The target is a DUF559 domain-containing protein from Microbacterium, possibly a single domain of it. The site combines an arginine-rich helix, an adjoining strand, and a further helix and loop near the end of the chain.

Target sequence: MHRRATEEPALNVLFHVARCLPPVDALTIWEAAVRREAVDIDVLARVRWRSRAADDLTVCVSGRSDSGPETAFVSLMRGIGVEVRQQVWVDGHPLDAMIGECLGIQIDGFAHHSAAKDRRRDIRADARLALRGYTVLRFDVQQVLHDPRYVEQTVQVAIAQGLHRHRTQG

Starting minibinder, 81 residues: SIKEEYVEALKELLEEMKEKGIKEPLFVMLDGKFFKVTEENIDKIRKLIKKAKNIHIAPFFPSEKQEEKIEEYYEKVLKEQ

A model of the two together, with the target as the first chain:
């Protein structure tokens, strides 16, 4: 479980943070460490943490679509035969993904959406899109990485109910 | 709280729908189950939201057939719990 080869004090602190704090708080600290250059992001990516929590945080801070939570979501969708478009804009509102015509997906990073003000803004944005016929399924990183069945089932239920198609069909 | 923000957003939606003459139903999905949201049942929806782990605001369903499918699915999910 512990890394025997981890000798840098910063890596040891990040490992402890990953195991001991709630994921949102841990991500905040990890992002700050990378932003302040206390640890190199490429070094983080190569560390064998032997910890699910630390591996999740590594994925989150890498920031790449091919290695981030959005990529993990796309992989889940491919596994159930659901076609997904990434980084779609609806009336000036960016969505991480879109399924069909109007089933939007947002994947919340823990730190970006931990503040109550940011959460209120996101909820209201989702509600405003509902008036335009869009359903937004909002998942967090932990759900995508560690509760993939819930993510898959929620999308499948939404598709089964037709939430991915516009009401009028044309 | 976050859950109260969902309740406030639903209330704002209902008010705006009323102002715009939107007569289609509004739904909220709670832990994979759909619940119709109205001015009459908002207090009941609040209680359900407080218990839910996962909350998604869903738009109007466009047809009677889709409403029947939701009711059938909903009954199935509730009985499995």
């Amino acid at each position: 479980m512990h890394r025997r080869a981890t000798e840098e004090p910063a890596l040891n602190v990040l490992f402890h943070v990953a195991r001991c704090l709630p994921p949102v708080d841990a991500l905040t600290i990890w992002e700050a460490a990378v932003r302040r250059e206390a640890v190199d992001i490429d070094v983080l990516a190569r560390v064998r943490w032997r910890s699910r929590a630390a591996d999740d945080l590594t994925v989150c801070v890498s920031g790449r679509s091919d290695s981030g939570p959005e990529t993990a979501f796309v992989s889940l969708m491919r596994g159930i035969g659901v076609e997904v478009r990434q980084q779609v804009w609806v009336d000036g509102h960016p969505l991480d993904a879109m399924i069909g015509e109007c089933l939007g997906i947002q994947i919340d990073g823990f730190a970006h959406h931990s503040a109550a003000k940011d959460r209120r803004r996101d909820i209201r944005a989702d509600a405003r899109l509902a008036l335009r016929g869009y359903t937004v399924l909002r998942f967090d990183v932990q759900q995508v990485l560690h509760d993939p069945r819930y993510v898959e089932q929620t999308v499948q239920v939404a598709i089964a109910q037709g939430l991915h198609r516009h009401r009028t069909q044309g | 709280s976050i859950k109260e923000e969902y309740v406030e957003a639903l209330k704002e939606l209902l008010e705006e729908m009323k102002e715009k003459g939107i007569k289609e139903p509004l739904f909220v999905m709670l832990d994979g189950k759909f619940f119709k949201v109205t001015e009459e049942n908002i207090d009941k929806i609040r209680k359900l939201i407080k218990k839910a782990k996962n909350i998604h605001i869903a738009p109007f369903f466009p047809s009677e057939k889709q409403e029947e499918k939701i009711e059938e699915y909903y009954e199935k999910v509730l009985k499995e719990q």

All structures are models, and every statement about binding rests on a computed assessment of the interface, not on measurement. Each design makes several swaps in the template, the best binder so far, which is initially the starting sequence.

## Design 1

In I2F+E24V+F34I+P62K, helical I2 packs against target R119 and strand residue F34 against target V157, Q161 and L163. Loop residue P62 grazes target R167, while E24 has no stable contact. Predicted affinity decreases sharply, and no reliable pose emerges. A lysine near R167 may be repelled.

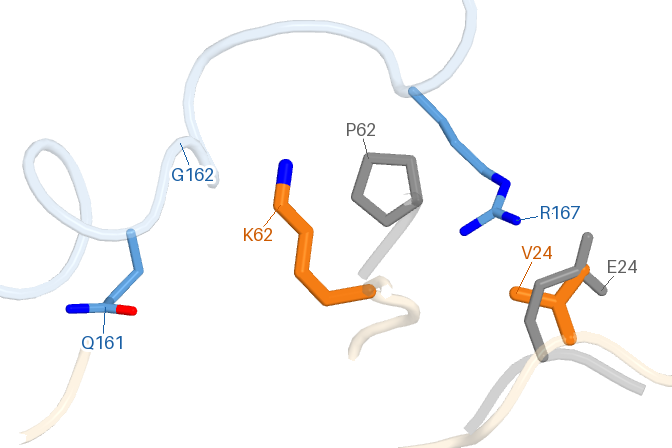
P62K and E24V are overlaid on the template pose near target Q161, G162 and R167, with old side chains gray, new ones orange and target residues blue. Here and below, any dashes link polar atoms that lie close in one sampled model; the text follows the consensus of the predictions, so the two can differ.

## Design 2

Y6R+E16M+M29F+F60L replaces Y6, which rests on target I123, and E16, which pairs with target R128 and touches L131. M29 and F60 make only glancing contacts. The set is predicted to weaken binding greatly, leaving the pose uncertain. Adding positive charge and removing negative charge probably suits the basic helix poorly.

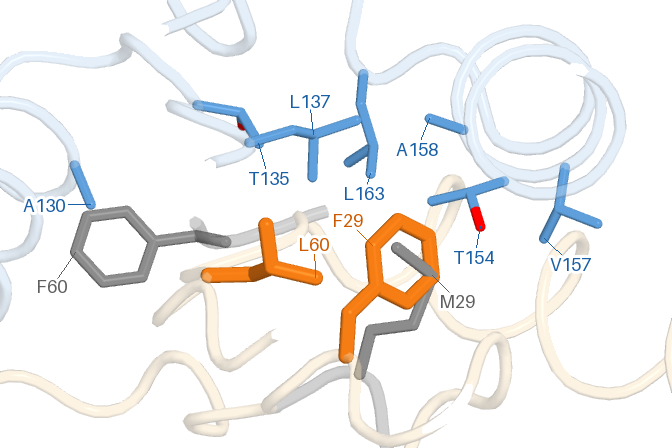
M29F and F60L are shown with target T135, L137, V157 and L163.

## Design 3

F34V+P62S+S63T+Y73W alters F34, on the target's V157/L163 patch, two loop residues that brush target R167, and Y73, which lacks steady contact. Predicted affinity decreases. The placement is unresolved, but valine may be too short to cover the patch.

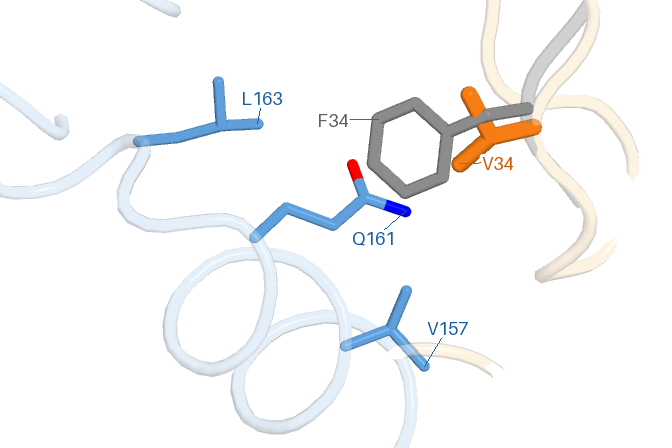
F34V is shown with target V157, Q161 and L163.

## Design 4

E5Y+E8D+P59L+K69L removes E5's salt bridges to target R120 and R124, and the proline lying against target A130 and G133 to T135. E8 skims target R124, and K69 has no regular partner. The swaps are predicted to weaken binding. No dependable pose results, though lost charge pairing and a looser loop are plausible causes.

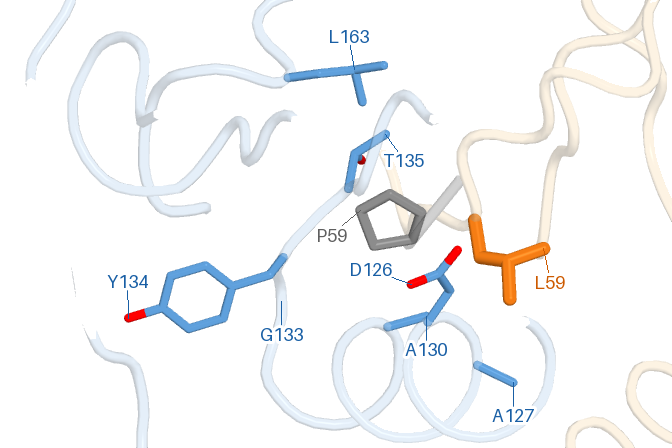
P59L is overlaid on the template pose near target A130, G133, Y134 and T135.

## Design 5

Y6M+F34W+P59L+K69I changes the residues packed on target I123, V157 and A130, respectively, along with noncontacting K69. Predicted affinity decreases, and the model cannot settle on a pose. P59L is shared with design 4, which makes it suspect without isolating it.

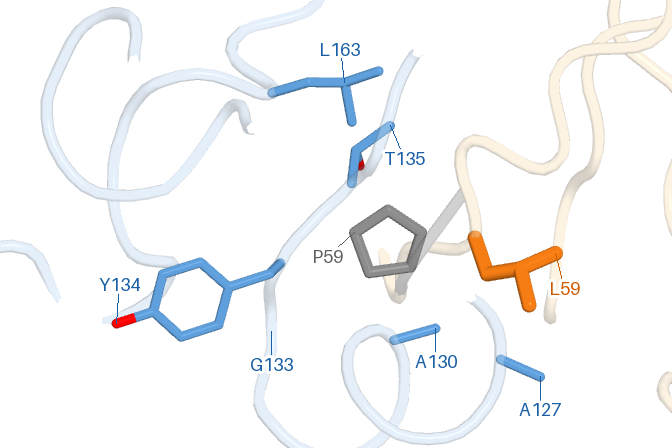
P59L is superimposed on the template pose beside target A127, A130 and T135.

## Design 6

E5L+Y6L+E8M+P62K changes first-helix residues facing target R120, I123 and R124, plus the proline near target R167. A large decrease in predicted affinity follows, with no trustworthy pose. Leucine and methionine cannot pair with arginine as glutamate does, which may contribute.

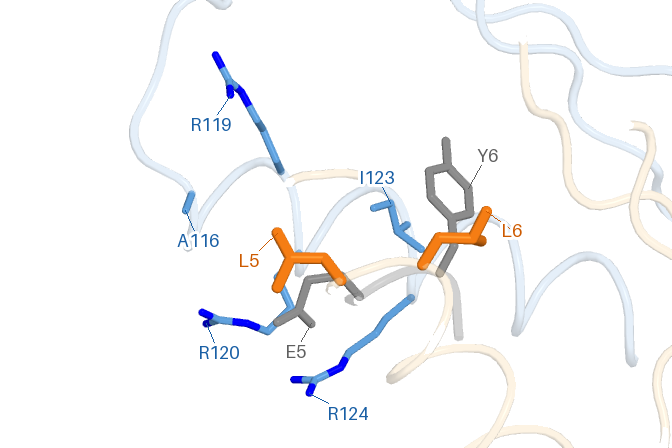
E5L and Y6L are shown with target R119, R120, I123 and R124.

## Design 7

I2W+H56F+P59L+F61Y includes loop residue H56, which hydrogen-bonds to target Y150 and the R138 backbone. I2 and P59 provide packing, and F61's backbone bonds to target R167. The combination is predicted to weaken binding severely. The pose is uncertain, but phenylalanine cannot supply histidine's side-chain hydrogen bonds.

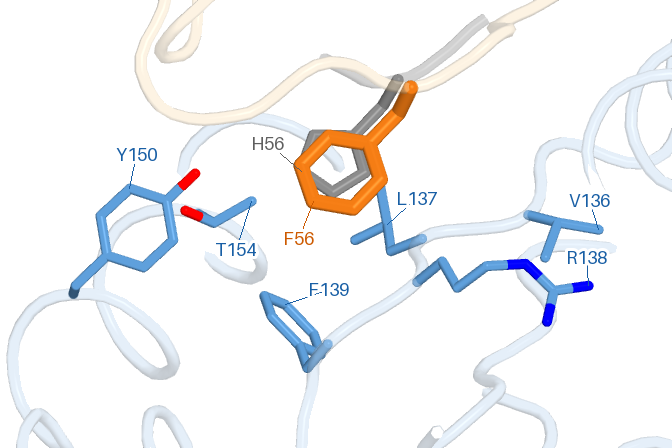
H56F is shown with target L137, R138 and Y150.

## Design 8

In E5N+L13Q+M17Y+S63T, E5 pairs with target arginines and L13 covers target A127 and L131. M17 and S63 lightly touch target L131 and R167, respectively. Predicted affinity decreases steeply, without a credible pose. Losing both a charge and a nonpolar contact could loosen the first helix's hold.

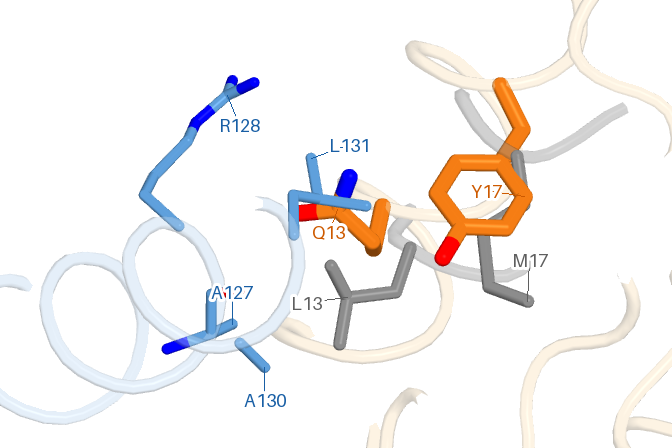
L13Q and M17Y are overlaid on the template pose near target A127 and L131.

## Design 9

I2E+Y6P+A58L+P62R replaces residues packed on target R119 and I123, and loop residues grazing target T135, L163 and R167. This is predicted to weaken binding. No clear placement emerges, and proline may disrupt the binder's first helix.

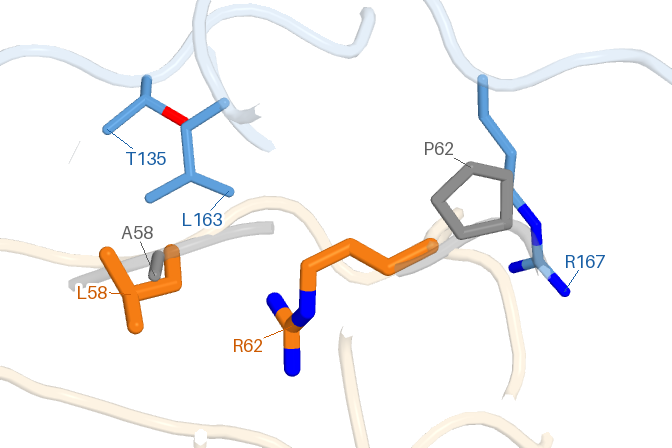
P62R and A58L are shown with target T135, L163 and R167.

## Design 10

Y6K+E12D+M17F+P62A changes Y6, on target I123, and E12, salt-bridged to target R124, along with two marginal contacts. Predicted affinity decreases greatly, and the pose is undetermined. Aspartate may fall short of R124, while lysine adds positive charge beside a basic surface.

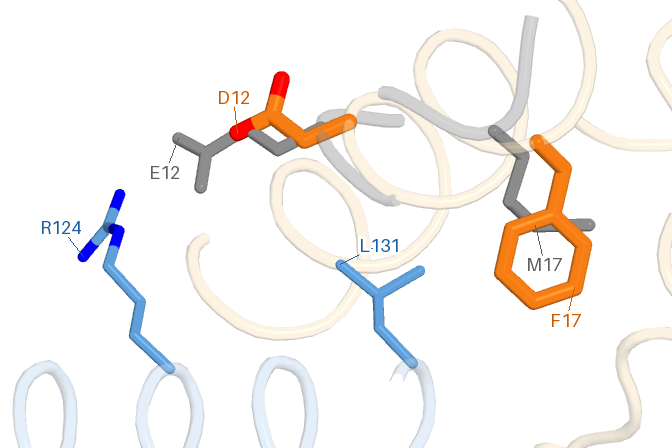
E12D and M17F are overlaid on the template pose near target R124 and L131.

## Design 11

N54F+H56R+P59V+Q66R replaces N54, hydrogen-bonded to target Q143, and H56, bonded to target R138 and Y150. P59 packs near target A130, and Q66 brushes target Q161. The swaps are predicted to weaken binding substantially. With no reliable pose, crowding of this polar site by larger side chains is only a conjecture.

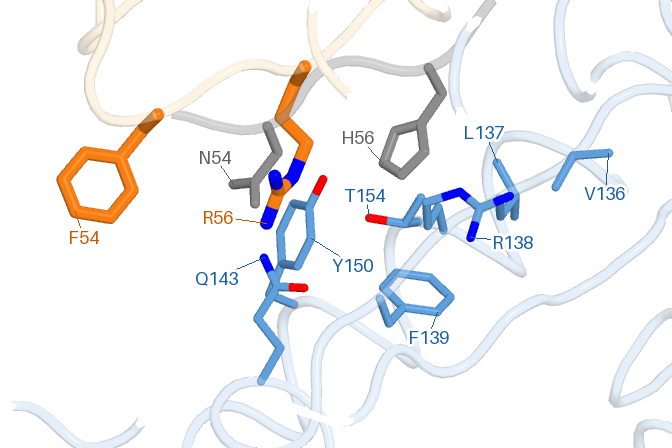
H56R and N54F are overlaid on the template pose near target R138, Q143 and Y150.

## Design 12

I2L+H56E+I57Q+K69Q alters I2 on target R119, H56 against the target strand, I57 on target A127, and noncontacting K69. Predicted affinity decreases sharply, and the placement is doubtful. Glutamate cannot normally donate a hydrogen bond to backbone, and glutamine makes a nonpolar contact polar. Either could matter.

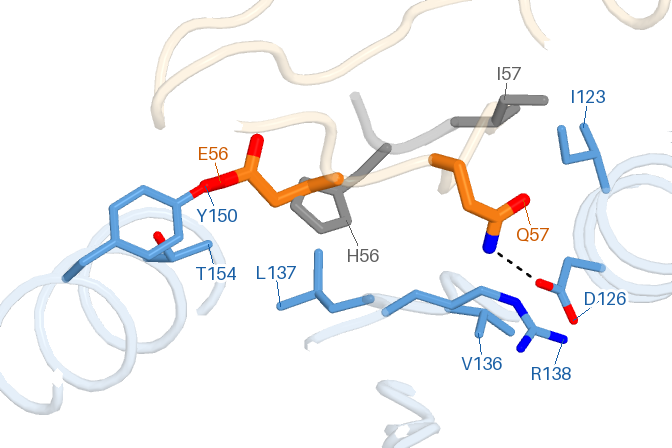
H56E and I57Q are shown with target D126, L137, R138 and Y150.

## Design 13

K20R+H56N+P62V+E64P changes H56, bonded to target R138 and Y150, and P62, which grazes target R167. Neither K20 nor E64 contacts the target steadily. Predicted affinity increases greatly, and this design becomes the template.

N56 keeps the hydrogen bonds to target R138 and Y150, adds one to Q143, packs on F139 and pairs backbone to backbone with R138. Nearby, I57 gains target L137 and A58 gains target D126, although Y6 and P59 lose some packing. V62 touches the target only lightly, P64 has no steady contact, and R20 sits near like-charged target R128. Compact asparagine probably seats the loop better against the strand, though no variant tests it alone.

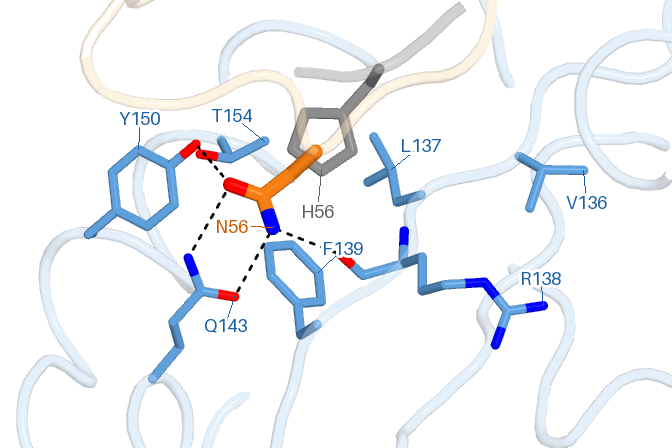
H56N is shown with target R138, F139, Q143 and Y150.

## Design 14

E15K+E39K+K50Q+Y74N changes residues spread over three helices and a loop, none in stable contact with the target. The set is predicted to strengthen binding greatly and is carried forward as the template. The new side chains also lack steady contacts. Elsewhere, K69 gains target Q161, Y73 gains target V157, and E5 loses target I123. The third helix may settle differently, but direct contacts do not explain the gain.

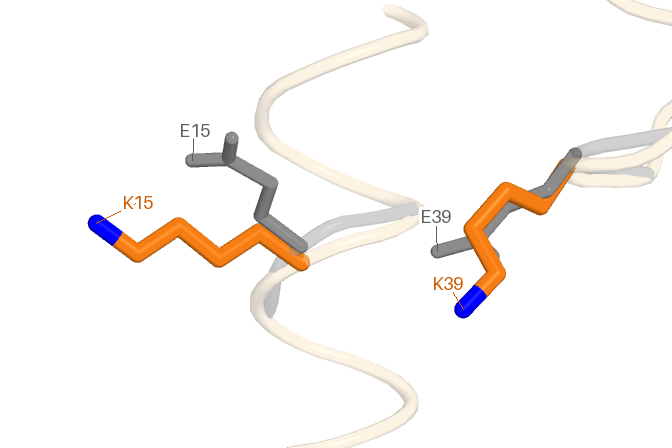
E15K and E39K are shown, with no target residue close enough to draw.

## Design 15

In Y6I+R20V+P59V+F60S, Y6 skims target I123, R20 packs on target L131, P59 on target A127, and F60 on target T135 and L163. Predicted affinity decreases steeply, with no dependable pose. Removing the proline and the aromatic ring may cost the loop both shape and packing.

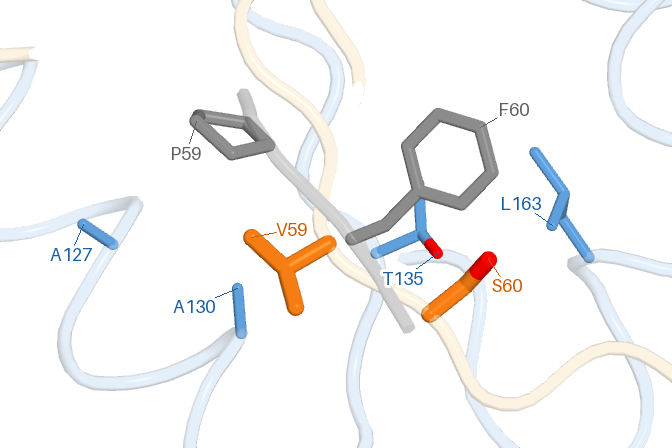
P59V and F60S are shown with target A127, A130, T135 and L163.

## Design 16

E16D+F60N+V62A+S63A shortens E16, on target L131, and F60, on target T135 and L163, as well as two residues beside target R167. The swaps are predicted to weaken binding considerably. The pose is unresolved, and reduced nonpolar coverage is a possible cause.

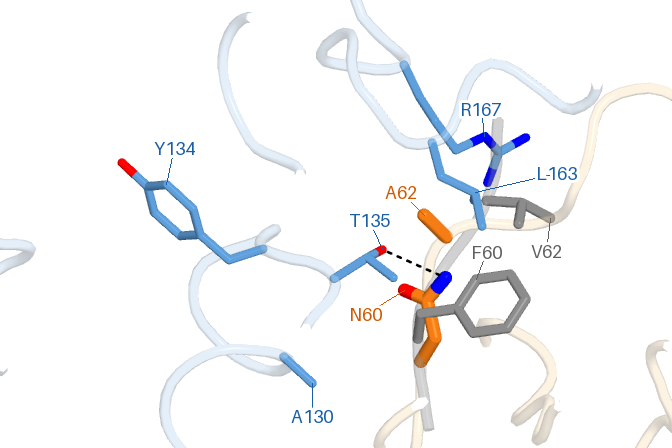
F60N and V62A are shown with target T135, L163 and R167.

## Design 17

P59S+F60V+F61M+V62T rewrites the loop stretch that covers target A127, T135 and L163 and, through F61, target A130, L131 and R167. Predicted affinity decreases greatly. S59 makes only glancing contacts, as does T62, and V60 keeps target L163 but loses T135. M61 retains target A130 and L131 and trades packing on R167 for a backbone hydrogen bond. A58 loses its backbone bond to target V136, suggesting that the loop sits less snugly despite small gains by F34 and Q66.

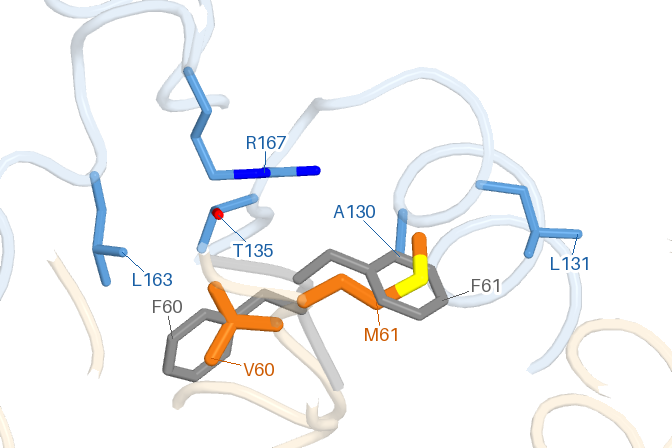
F61M and F60V are shown with target A130, L131, T135, L163 and R167.

## Design 18

I2V+F34Y+N56Y+K69H alters I2 on target R119 and I123, F34 and K69 around target Q161, and N56, bonded to target R138, Q143 and Y150. The result is predicted to weaken binding severely. V2 keeps its contacts, but Y34 loses target Q161 and H69 only brushes it. Y56 retains backbone pairing with target R138 yet loses the side-chain hydrogen bonds, probably because its ring is too large for the site.

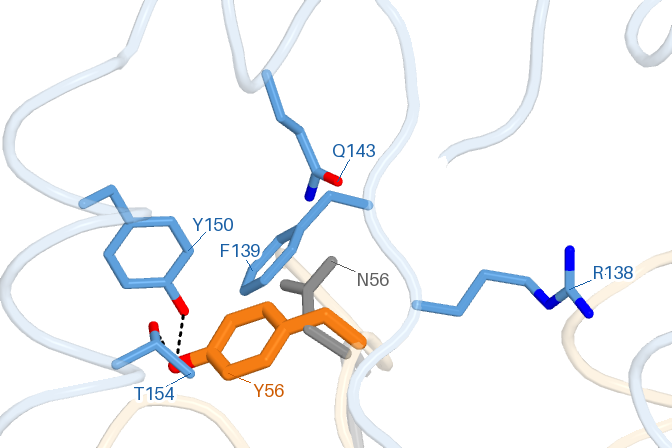
N56Y is shown with target R138, F139, Q143 and Y150.

## What the predictions favor

The best overall is design 14, which combines K20R+H56N+P62V+E64P with E15K+E39K+K50Q+Y74N. Its interface is confidently modelled, and its predicted affinity is far above that of the start.

Final sequence: SIKEEYVEALKELLKEMKERGIKEPLFVMLDGKFFKVTKENIDKIRKLIQKAKNINIAPFFVSPKQEEKIEEYNEKVLKEQ

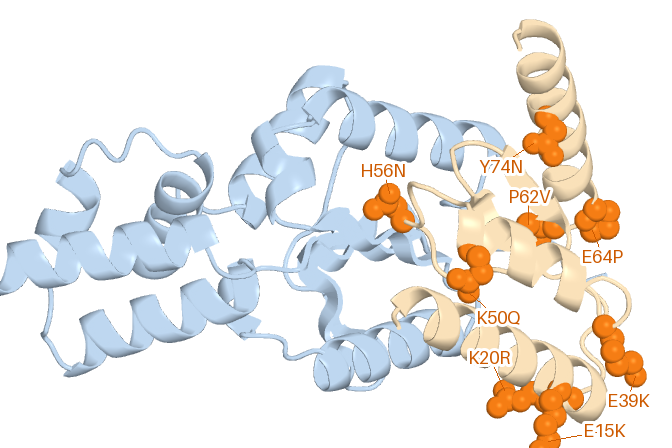
The final complex is shown with the target pale blue, the binder pale orange and side chains that differ from the start as orange spheres.

Because swaps come in groups, preferences at single positions are inferences. The predictions favor a binder loop paired with the target strand at V136 and R138, with a compact, neutral hydrogen-bonding residue at position 56 reaching target Q143 and Y150. Asparagine appears best suited there. Nonpolar I57, A58, P59, F60 and F61 cover the neighboring target surface.

On the first helix, the predictions favor glutamates at 5 and 12 for target R120 and R124, and aliphatic residues at 2 and 13 for target I123, A127 and L131. F34 and the third helix, through K69, I70 and Y73, cover target V157 and Q161.

They argue against bulky or charged residues at 56, replacing P59, shrinking F60, and removing the glutamates that face the target's arginines.